User: The target is CcmA, the ATPase component of an ABC transporter involved in cytochrome c biogenesis, from Saccharospirillaceae.

Target sequence: MPELLKAADLFCERDERILFADLSFAVDQGEILHIQGANGAGKTTLLRRLVGLSWVVEGNVTWHAPVADGDALDGNRFWYLAHRPAVTLLQTPLENLAFAMALHNQVLAPEALWQALSTVGLRGYEDVPAHSLSAGQQRRVSLARLYLDLPEVRLWLLDEPFTALDASAVNQLEQRIVSFAEQGGTVIMTSHHGLHHAAVRPLHIGAPL

Starting antibody Fv, with heavy (HC) and light (LC) chains each numbered sequentially: VH: QVQLQESGPGLVKPSETLSLTCTVSGFPVDEYKWHWVRQAPGKGLEWLGVIGAEGKTEYNTPFTSRLTISVDTSKNQFSLKLSSVTAADTAVYYCARQRSADFDHWGQGTLVTVSS VL: EIVLTQSPDFQSVTPKEKVTITCRASQSVRFRLHWYQQKPDQSPKLLIKHGSFLESGIPSRFSGSGSGTDFTLTINSLEAEDAATYYCQQSLEYPWTFGQGTKLEIK

Structure prediction before any mutation:
């Protein structure tokens, strides 16, 4: 499988202690990288460094085709879902999803947006402002984009994507992640929830458990 | 295996431009940050500057008006030009690779003498 | 600019003895301090990174400690081949700087 990401000699410190040092790894296309470690070990910090949103982590990160624009990530080629959902509370779920697609320069049929919202359990809530939704429903507004058929998006970076989901929704998201990887997509995620699949590769950071 | 080798004239006349090239093998030059460090005879190490991603450079303060570091990805090389040299610029010049924040690979060094 | 001051500037030492070299920074560099060995007519060689992490292939008689402003390089049982000049280097902020060097000679 072609290499998509190479991270070399990563070093991170916080609060007068070293979170990780000499951390090197590569991710091939179609892999699911599961970043593991205790709370406070630097999982979110590592993920943010990989995205290019944080530079406190020293070392080299190199992205390759098809997700690279030069040595950095191409904004149209990936989804990044942070731990706290980036949901615009004055907009509806439909408007939130359409806005996310516009940021990726995509034109979608409205039926595709409705189907993605239905898939995450938001049927009947498409036109309700997000502030009227429960925290779990707001999380699902953020996740709906993962259920769109976007051939140009080949990489998902997911920070605790299973948080606030019931067992049915967890299973559905697991199946979607596996399906995306089987179609050649690449996933890098943090999670307390284990995922059992041949393409899953663990990456442990911090002190040994 | 990463190797760095400095090349260029060993003798430069005062007021002229010192020009050196570092040839990198074993790694693409555009995937790391690359430094120049010099050492006057009998003296310590002096950091000159760095070039990294997209050609971004940083120079040590005394050299900001005279120093240019550049990269040529097609030849897998990076280069140093130091203008208006004097005898004080006589030194061994090293190129080095930045790993995390340390210099894990160094060239063998090339002596440049500034003399008429 | 962060100034690194090494001590001593020079030391003549007997083989098998313990040698301690210090590096003091003018302000905290946290863990961003590295140690190099330079033998005569050779380029510098990385020994210790981030204060205390021994580089692969470096003999275990070398160790580093410290953080912030005070760092120490220790050679627990000096070998004849350890005769060299030793430099600390900070990478917290530009311009990156080196200590003035500590020269070790064998008696």
């Amino acid at each position: 499988m072609p290499e998509l990401l190479k991270a070399a000699d990563l070093f991170c410190e916080r609060d007068e202690r070293i979170l990780f040092a000499d951390l090197s790894f590569a991710v091939d296309q179609g892999e699911i990288l599961h970043i593991q470690g205790a709370n406070g070990a630097g999982k979110t910090t590592l993920l943010r460094r990989l995205v290019g949103l944080s530079w406190v982590v020293e070392g080299n990160v190199t992205w390759h085709a098809p997700v690279a624009d030069g040595d950095a990530l191409d904004g149209n080629r990936f989804w990044y879902l942070a731990h706290r959902p980036a949901v615009t509370l004055l907009q509806t779920p439909l408007e939130n999803l359409a806005f996310a697609m516009a940021l990726h320069n995509q034109v979608l049929a409205p039926e595709a947006l409705w189907q993605a919202l239905s898939t995450v359990g938001l049927r009947g809530y498409e036109d309700v402002p997000a502030h009227s939704l429960s925290a779990g429903q707001q999380r699902r507004v953020s996740l709906a984009r993962l259920y769109l058929d976007l051939p140009e998006v080949r990489l998902w970076l997911l920070d605790e994507p299973f948080t606030a989901l019931d067992a049915s929704a967890v299973n559905q998201l697991e199946q979607r992640i596996v399906s995306f990887a089987e179609q050649g997509g690449t996933v890098i995620m943090t999670s307390h929830h284990g995922l059992h699949h041949a393409a899953v590769r663990p990456l442990h950071i911090g002190a040994p458990l | 295996q990463v190797q760095l080798q400095e090349s260029g004239p060993g003798l430069v006349k005062p007021s002229e431009t010192l020009s050196l090239t570092c040839t990198v093998s074993g790694f693409p030059v555009d995937e790391y940050k690359w430094h120049w460090v010099r050492q006057a005879p009998g003296k310590g190490l002096e950091w000159l500057g760095v070039i990294g991603a997209e050609g971004k450079t940083e120079y040590n303060t005394p050299f900001t008006s005279r120093l240019t570091i550049s990269v040529d990805t097609s030849k897998n090389q990076f280069s140093l030009k130091l203008s208006s040299v004097t005898a004080a610029d006589t030194a061994v010049y090293y190129c080095a690779r930045q790993r995390s924040a340390d210099f894990d690979h160094w060239g063998q060094g090339t002596l440049v003498t500034v003399s008429s | 600019e962060i100034v690194l001051t090494q001590s001593p500037d020079f030391q003549s030492v007997t083989p098998k003895e313990k040698v301690t070299i210090t590096c003091r920074a003018s302000q905290s560099v946290r863990f961003r301090l590295h140690w190099y060995q330079q033998k005569p007519d050779q380029s510098p060689k990385l020994l210790i990174k981030h204060g205390s992490f021994l580089e692969s292939g470096i003999p275990s008689r070398f160790s580093g400690s410290g953080s912030g402003t005070d760092f120490t390089l220790t050679i627990n049982s000096l070998e004849a081949e350890d005769a060299a000049t030793y430099y600390c280097q900070q990478s917290l902020e530009y311009p990156w700087t080196f200590g003035q060097g500590t020269k070790l000679e064998i008696k």

All structures and binding outcomes here are computed predictions, not measurements.

Would HC A53P + HC R99K likely compromise the binder's hold on the target?

Reply: Unlikely; the hold would probably tighten, making this the current lead. HC Lys99 rests against target Asp9, as the arginine does, and adds a backbone hydrogen bond to target Asn60. HC Pro53 grazes target Asp71, whereas alanine has no steady contact. Either change could be responsible.

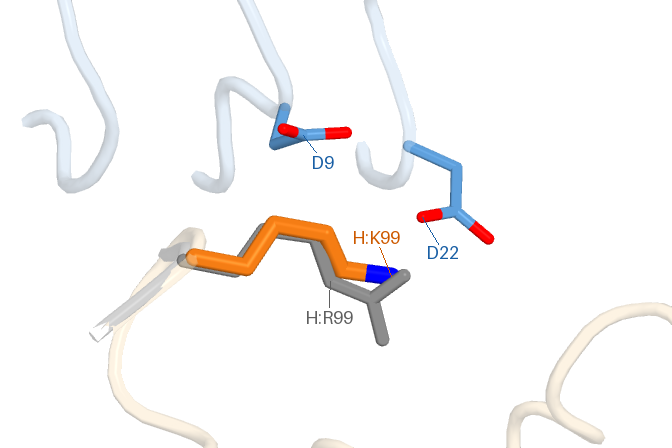
HC R99K near target Asp9 and Asp22, with the old side chain gray, the new one orange and target residues blue. Here and below, any dashes link polar atoms that lie close in one sampled model; a bond that most other predictions lack is treated as absent in the text.

User: Will the target be bound less tightly after HC S100T + LC F31T?

Reply: Yes, less tightly, by prediction. HC Ser100 hydrogen-bonds to target Glu58 and the Asp9 backbone; threonine loses both bonds and leans on target Phe11. LC Thr31 adds a hydrogen bond to target Glu13 but lacks the phenylalanine's contact with target Arg17. New polar contacts elsewhere apparently fail to compensate.

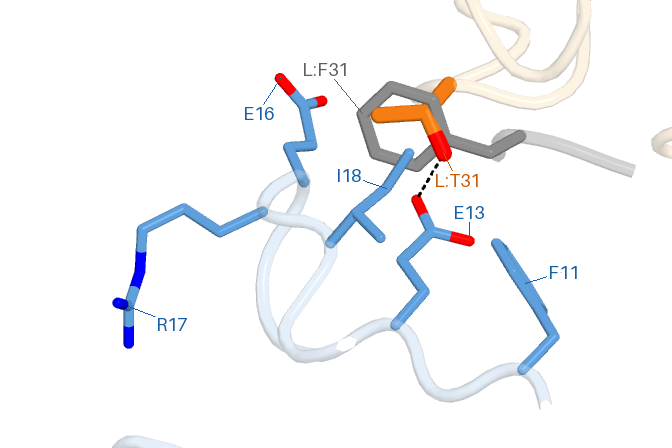
LC F31T among target Phe11, Glu13, Glu16, Arg17 and Ile18.

User: Is LC F31Y + LC S91N expected to increase affinity?

Reply: No; a large decrease is expected. In the lead, LC Phe31 lies against target Glu13, Glu16, Arg17 and Ile18, while LC Ser91 skims target Glu58. Larger polar groups might crowd these sites, but this candidate has no reliable structure to check.

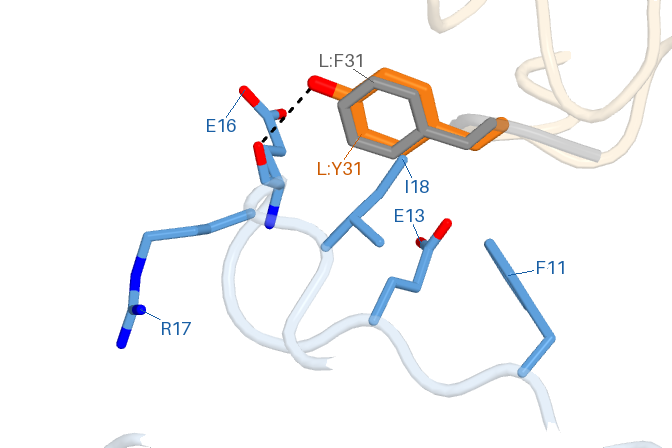
LC F31Y beside target Glu13, Glu16, Arg17 and Ile18.

User: True or false: HC K99H + LC R30Y is predicted to bind less tightly than the current lead.

Reply: True, it is predicted to bind far less tightly. HC Lys99 contacts target Asp9, and LC Arg30 forms a salt bridge with target Glu13. Removing positive charges facing acidic residues plausibly hurts, though the new contacts are uncertain.

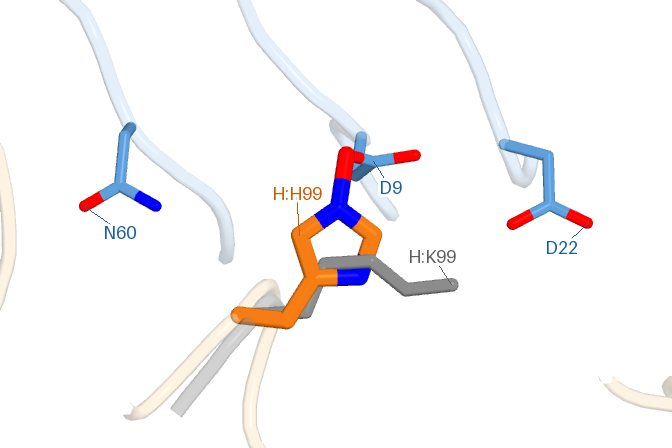
HC K99H near target Asp9, Asp22 and Asn60.

User: Relative to the current lead, would HC Q98H + LC K49N be expected to raise or lower binding?

Reply: Lower it, most likely. HC Gln98 only brushes target Asn60, but the framework residue LC Lys49 pairs with target Asp22. Neutral asparagine cannot keep that salt bridge, a possible cause, although the candidate cannot be placed confidently.

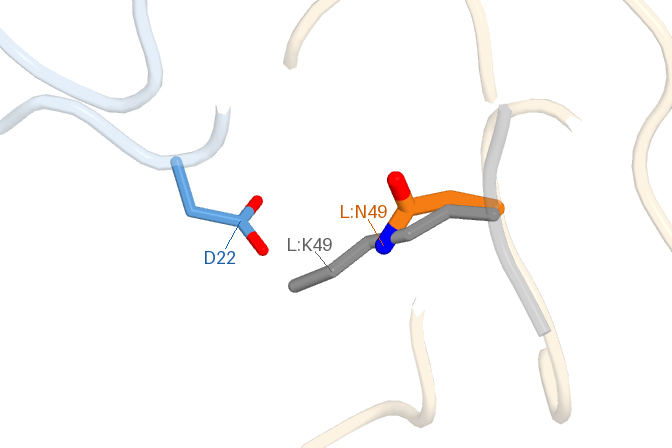
LC K49N beside target Asp22.

User: Would HC E54G + LC F53L likely compromise the hold?

Reply: Unlikely; it would probably tighten greatly, and this becomes the current lead. LC Leu53 keeps the phenylalanine's contact with target Ile18 but loses target Ala21. HC Glu54 has no steady partner; glycine grazes target Asp71, which gains a salt bridge from HC Lys56. Removing a nearby negative charge may help, but neither change is tested alone.

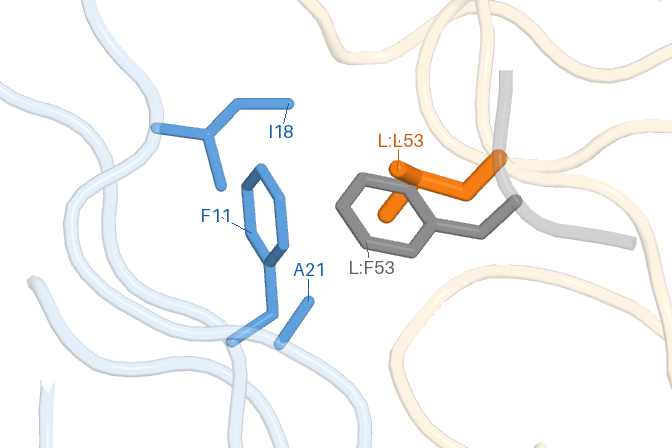
LC F53L near target Phe11, Ile18 and Ala21.

User: On this lead, will the target be bound less tightly after HC S100T + LC F31T?

Reply: Yes, weaker binding is again predicted. HC Thr100 trades serine's hydrogen bond to target Glu58 for contact with target Asp9 and Phe11. LC Thr31 again misses target Arg17, and the bridge from HC Lys56 to target Asp71 disappears. The two threonines' effects remain entangled.

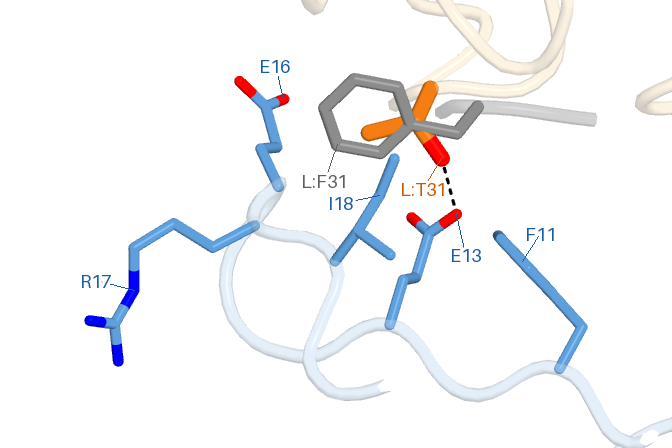
LC F31T beside target Glu13, Glu16, Arg17 and Ile18.

User: Is HC Y32N + HC S100T expected to increase affinity?

Reply: No; a steep decrease is expected. HC Tyr32 rests on target Asn60, and HC Ser100 hydrogen-bonds to target Glu58. Losing the ring and branching the serine may disturb both contacts, but no dependable pose emerges.

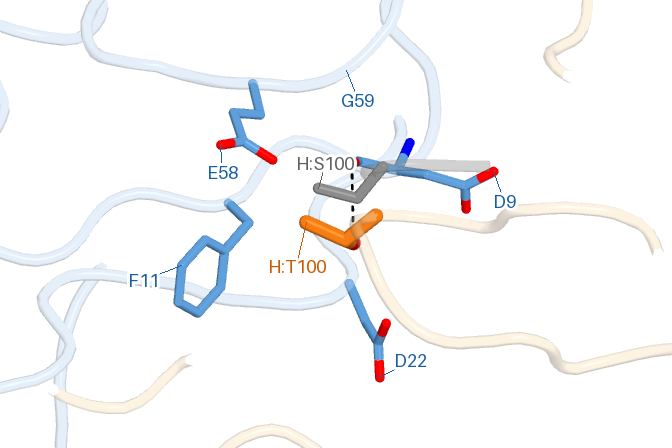
HC S100T among target Asp9, Phe11, Asp22, Glu58 and Gly59.

User: True or false: LC F31V + LC R32T is predicted to bind less tightly than the current lead.

Reply: False; predicted binding is roughly equal, so the lead stays. LC Val31 loses target Arg17 and Ile18 but reaches target Phe11. LC Thr32 gives up arginine's salt bridges to target Glu13 and Glu58. Gains elsewhere, including a bridge from HC Lys99 to target Asp22, may offset this.

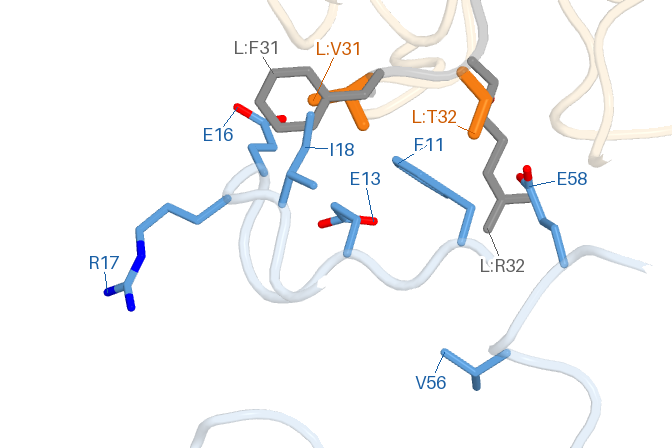
LC F31V + LC R32T near target Phe11, Glu13, Glu16, Arg17, Ile18 and Glu58.

User: Would HC F27L + LC S52I be expected to raise or lower binding relative to the current lead?

Reply: Raise it, most likely, and both changes carry forward. LC Ser52 hardly reaches target Ile18, whereas isoleucine settles against it, a plausible hydrophobic gain. HC Leu27 drops phenylalanine's faint contact with target Lys6. HC Arg97 gains a salt bridge to target Asp9 while HC Lys56 loses its own, so the credit is uncertain.

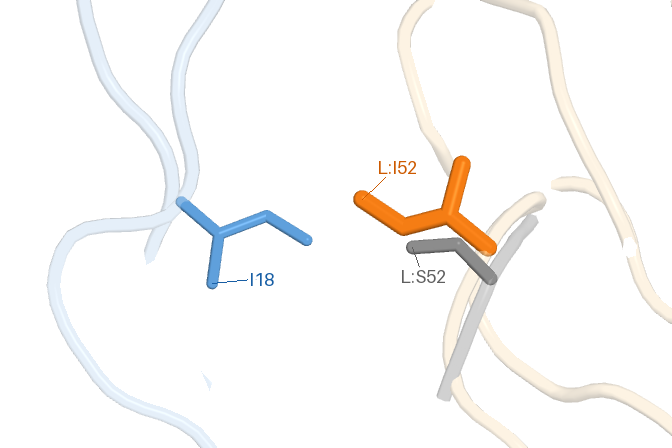
LC S52I beside target Ile18.

User: Would HC A101S + LC H50Y likely compromise the hold?

Reply: Yes, probably severely. LC His50 touches target Phe11 and hydrogen-bonds to target Glu58; tyrosine keeps only the former contact. HC residue 101 skims target Glu58 either way. The bulkier ring and lost bond seem the likelier cause, and LC Glu55 also ends up near the like-charged target Asp22.

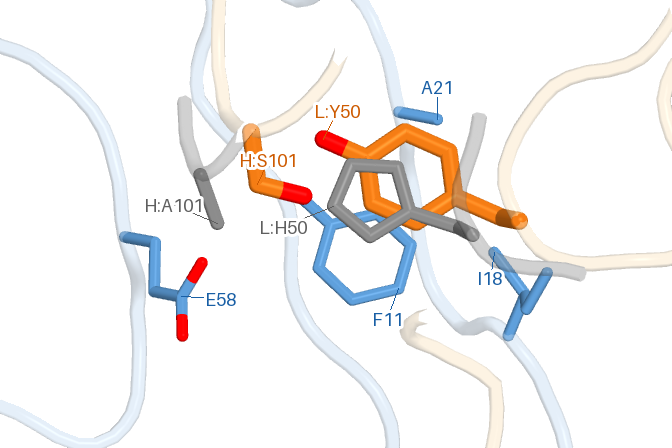
LC H50Y + HC A101S near target Phe11, Ile18, Ala21 and Glu58.

User: Will the target be bound less tightly after HC Y32Q + HC K33Q?

Reply: Yes, less tightly, as modelled. HC Gln32 replaces tyrosine's packing against target Asn60 with a hydrogen bond, while HC residue 33 stays marginal. HC Glu31 loses its salt bridge to target Lys6. A polar bond may be a poor substitute for the ring's broad surface.

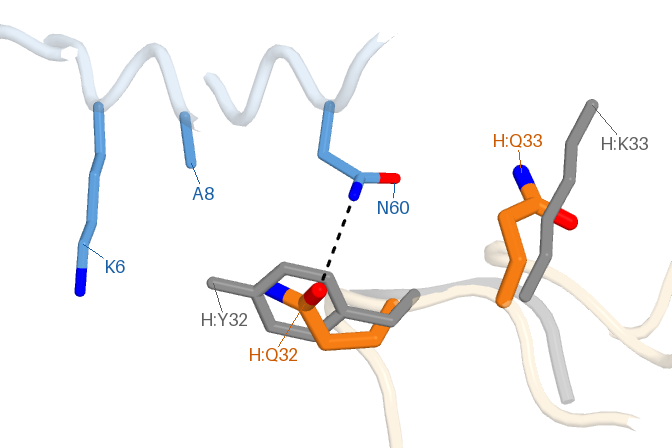
HC Y32Q + HC K33Q near target Lys6, Ala8 and Asn60.

User: Is HC K99E + LC R32K expected to increase affinity?

Reply: No; a decrease is expected. HC Glu99 loses lysine's salt bridge and puts negative charge beside target Asp9 and Asp22, suggesting repulsion. LC Lys32 keeps the bridges to target Glu13 and Glu58 but loses arginine's packing against them and target Phe11.

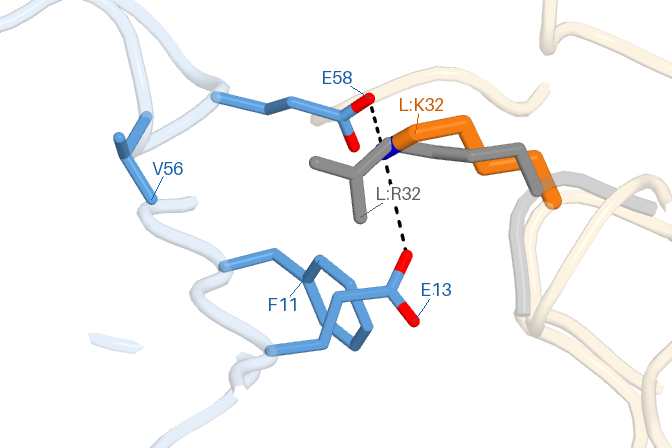
LC R32K among target Phe11, Glu13, Val56 and Glu58.

User: True or false: HC Y32K + HC S100Y is predicted to bind less tightly than the current lead.

Reply: True, far less tightly in the prediction. Lysine removes the ring lying on target Asn60, and tyrosine may be too large for serine's place against target Glu58. Without a trustworthy pose, that remains inference.

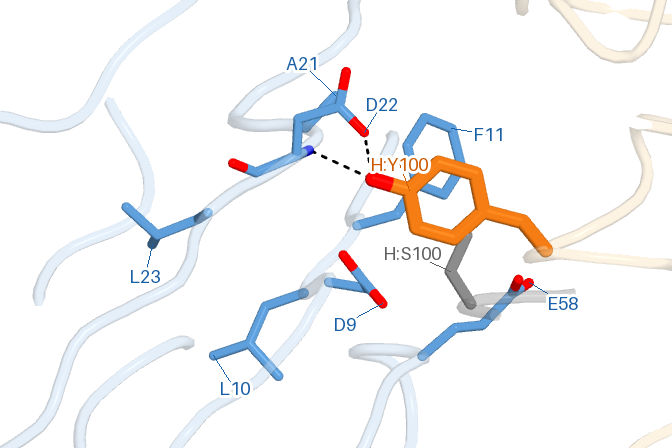
HC S100Y near target Asp9, Phe11, Asp22 and Glu58.

User: Against the current lead, would HC Y32N + LC F31T be expected to raise or lower binding?

Reply: Lower it sharply, most likely. HC Asn32 scarcely reaches target Asn60, where tyrosine rests, and neighboring HC Glu31 loses target Lys6 and Thr62. LC Thr31 gains a hydrogen bond to target Glu13 but loses target Arg17. Removing both rings may loosen two patches at once.

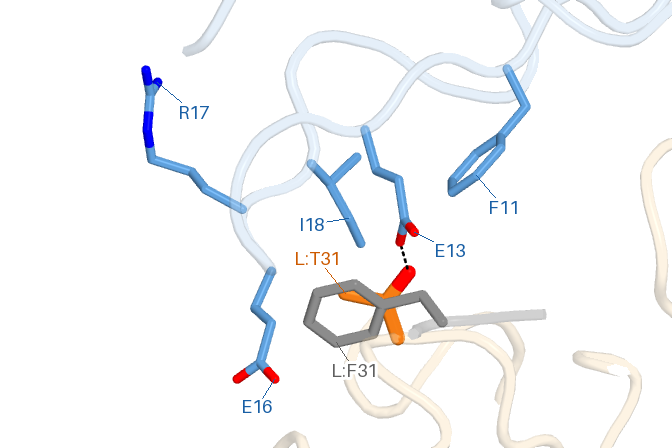
LC F31T near target Glu13, Glu16, Arg17 and Ile18.

User: Would HC Y32M + HC S100D likely compromise the hold?

Reply: Yes, probably by a wide margin. Methionine lacks tyrosine's flat face for target Asn60, and aspartate brings negative charge where serine meets target Glu58. Both could hurt, though the candidate's placement is unresolved.

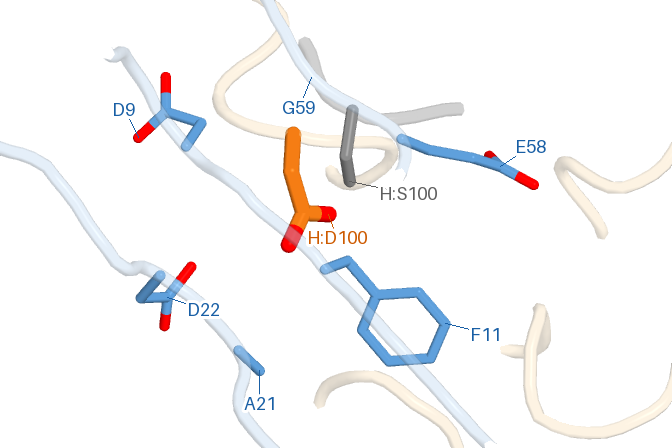
HC S100D among target Asp9, Phe11, Asp22 and Glu58.

User: Which design is best overall, and what does this target want from a binder?

Reply: The best carries HC F27L + A53P + E54G + R99K and LC S52I + F53L. It has a confidently modelled interface and is predicted to bind far better than the start.

Its sequence: VH: QVQLQESGPGLVKPSETLSLTCTVSGLPVDEYKWHWVRQAPGKGLEWLGVIGPGGKTEYNTPFTSRLTISVDTSKNQFSLKLSSVTAADTAVYYCARQKSADFDHWGQGTLVTVSS VL: EIVLTQSPDFQSVTPKEKVTITCRASQSVRFRLHWYQQKPDQSPKLLIKHGILLESGIPSRFSGSGSGTDFTLTINSLEAEDAATYYCQQSLEYPWTFGQGTKLEIK

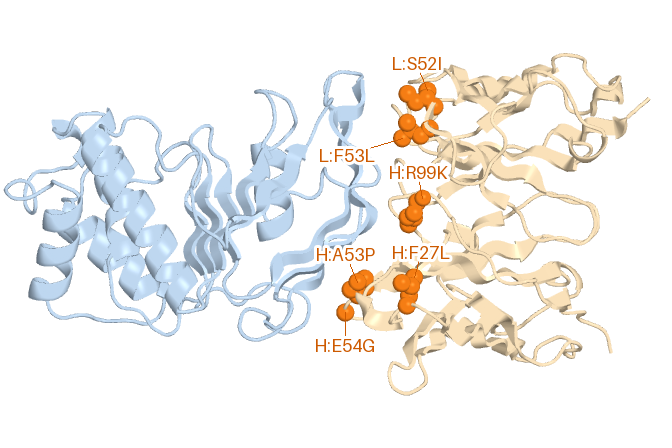
The final complex, with the target pale blue, the binder pale orange and side chains that differ from the start as orange spheres.

The predictions favor positive side chains facing this acidic surface: HC Arg97 at target Asp9, HC Lys99 and LC Lys49 at target Asp22, LC Arg30 at target Glu13, and LC Arg32 at target Glu13 and Glu58. HC Glu31 supplies the reverse pairing with target Lys6.

They also favor aliphatic LC Ile52 and LC Leu53 against target Ile18, aromatic HC Tyr32 on target Asn60, and small HC Ser100 with hydrogen-bonding LC His50 at target Glu58. LC Phe31 covers the patch around target Arg17, although LC F31V + LC R32T is tolerated.

Because the changes come in pairs, these individual preferences are inferred. On that basis, the predictions favor keeping acidic residues out of HC 99 and 100, avoiding extra bulk at HC 100 and LC 50, avoiding threonine or tyrosine at LC 31, and preserving the ring of HC Tyr32.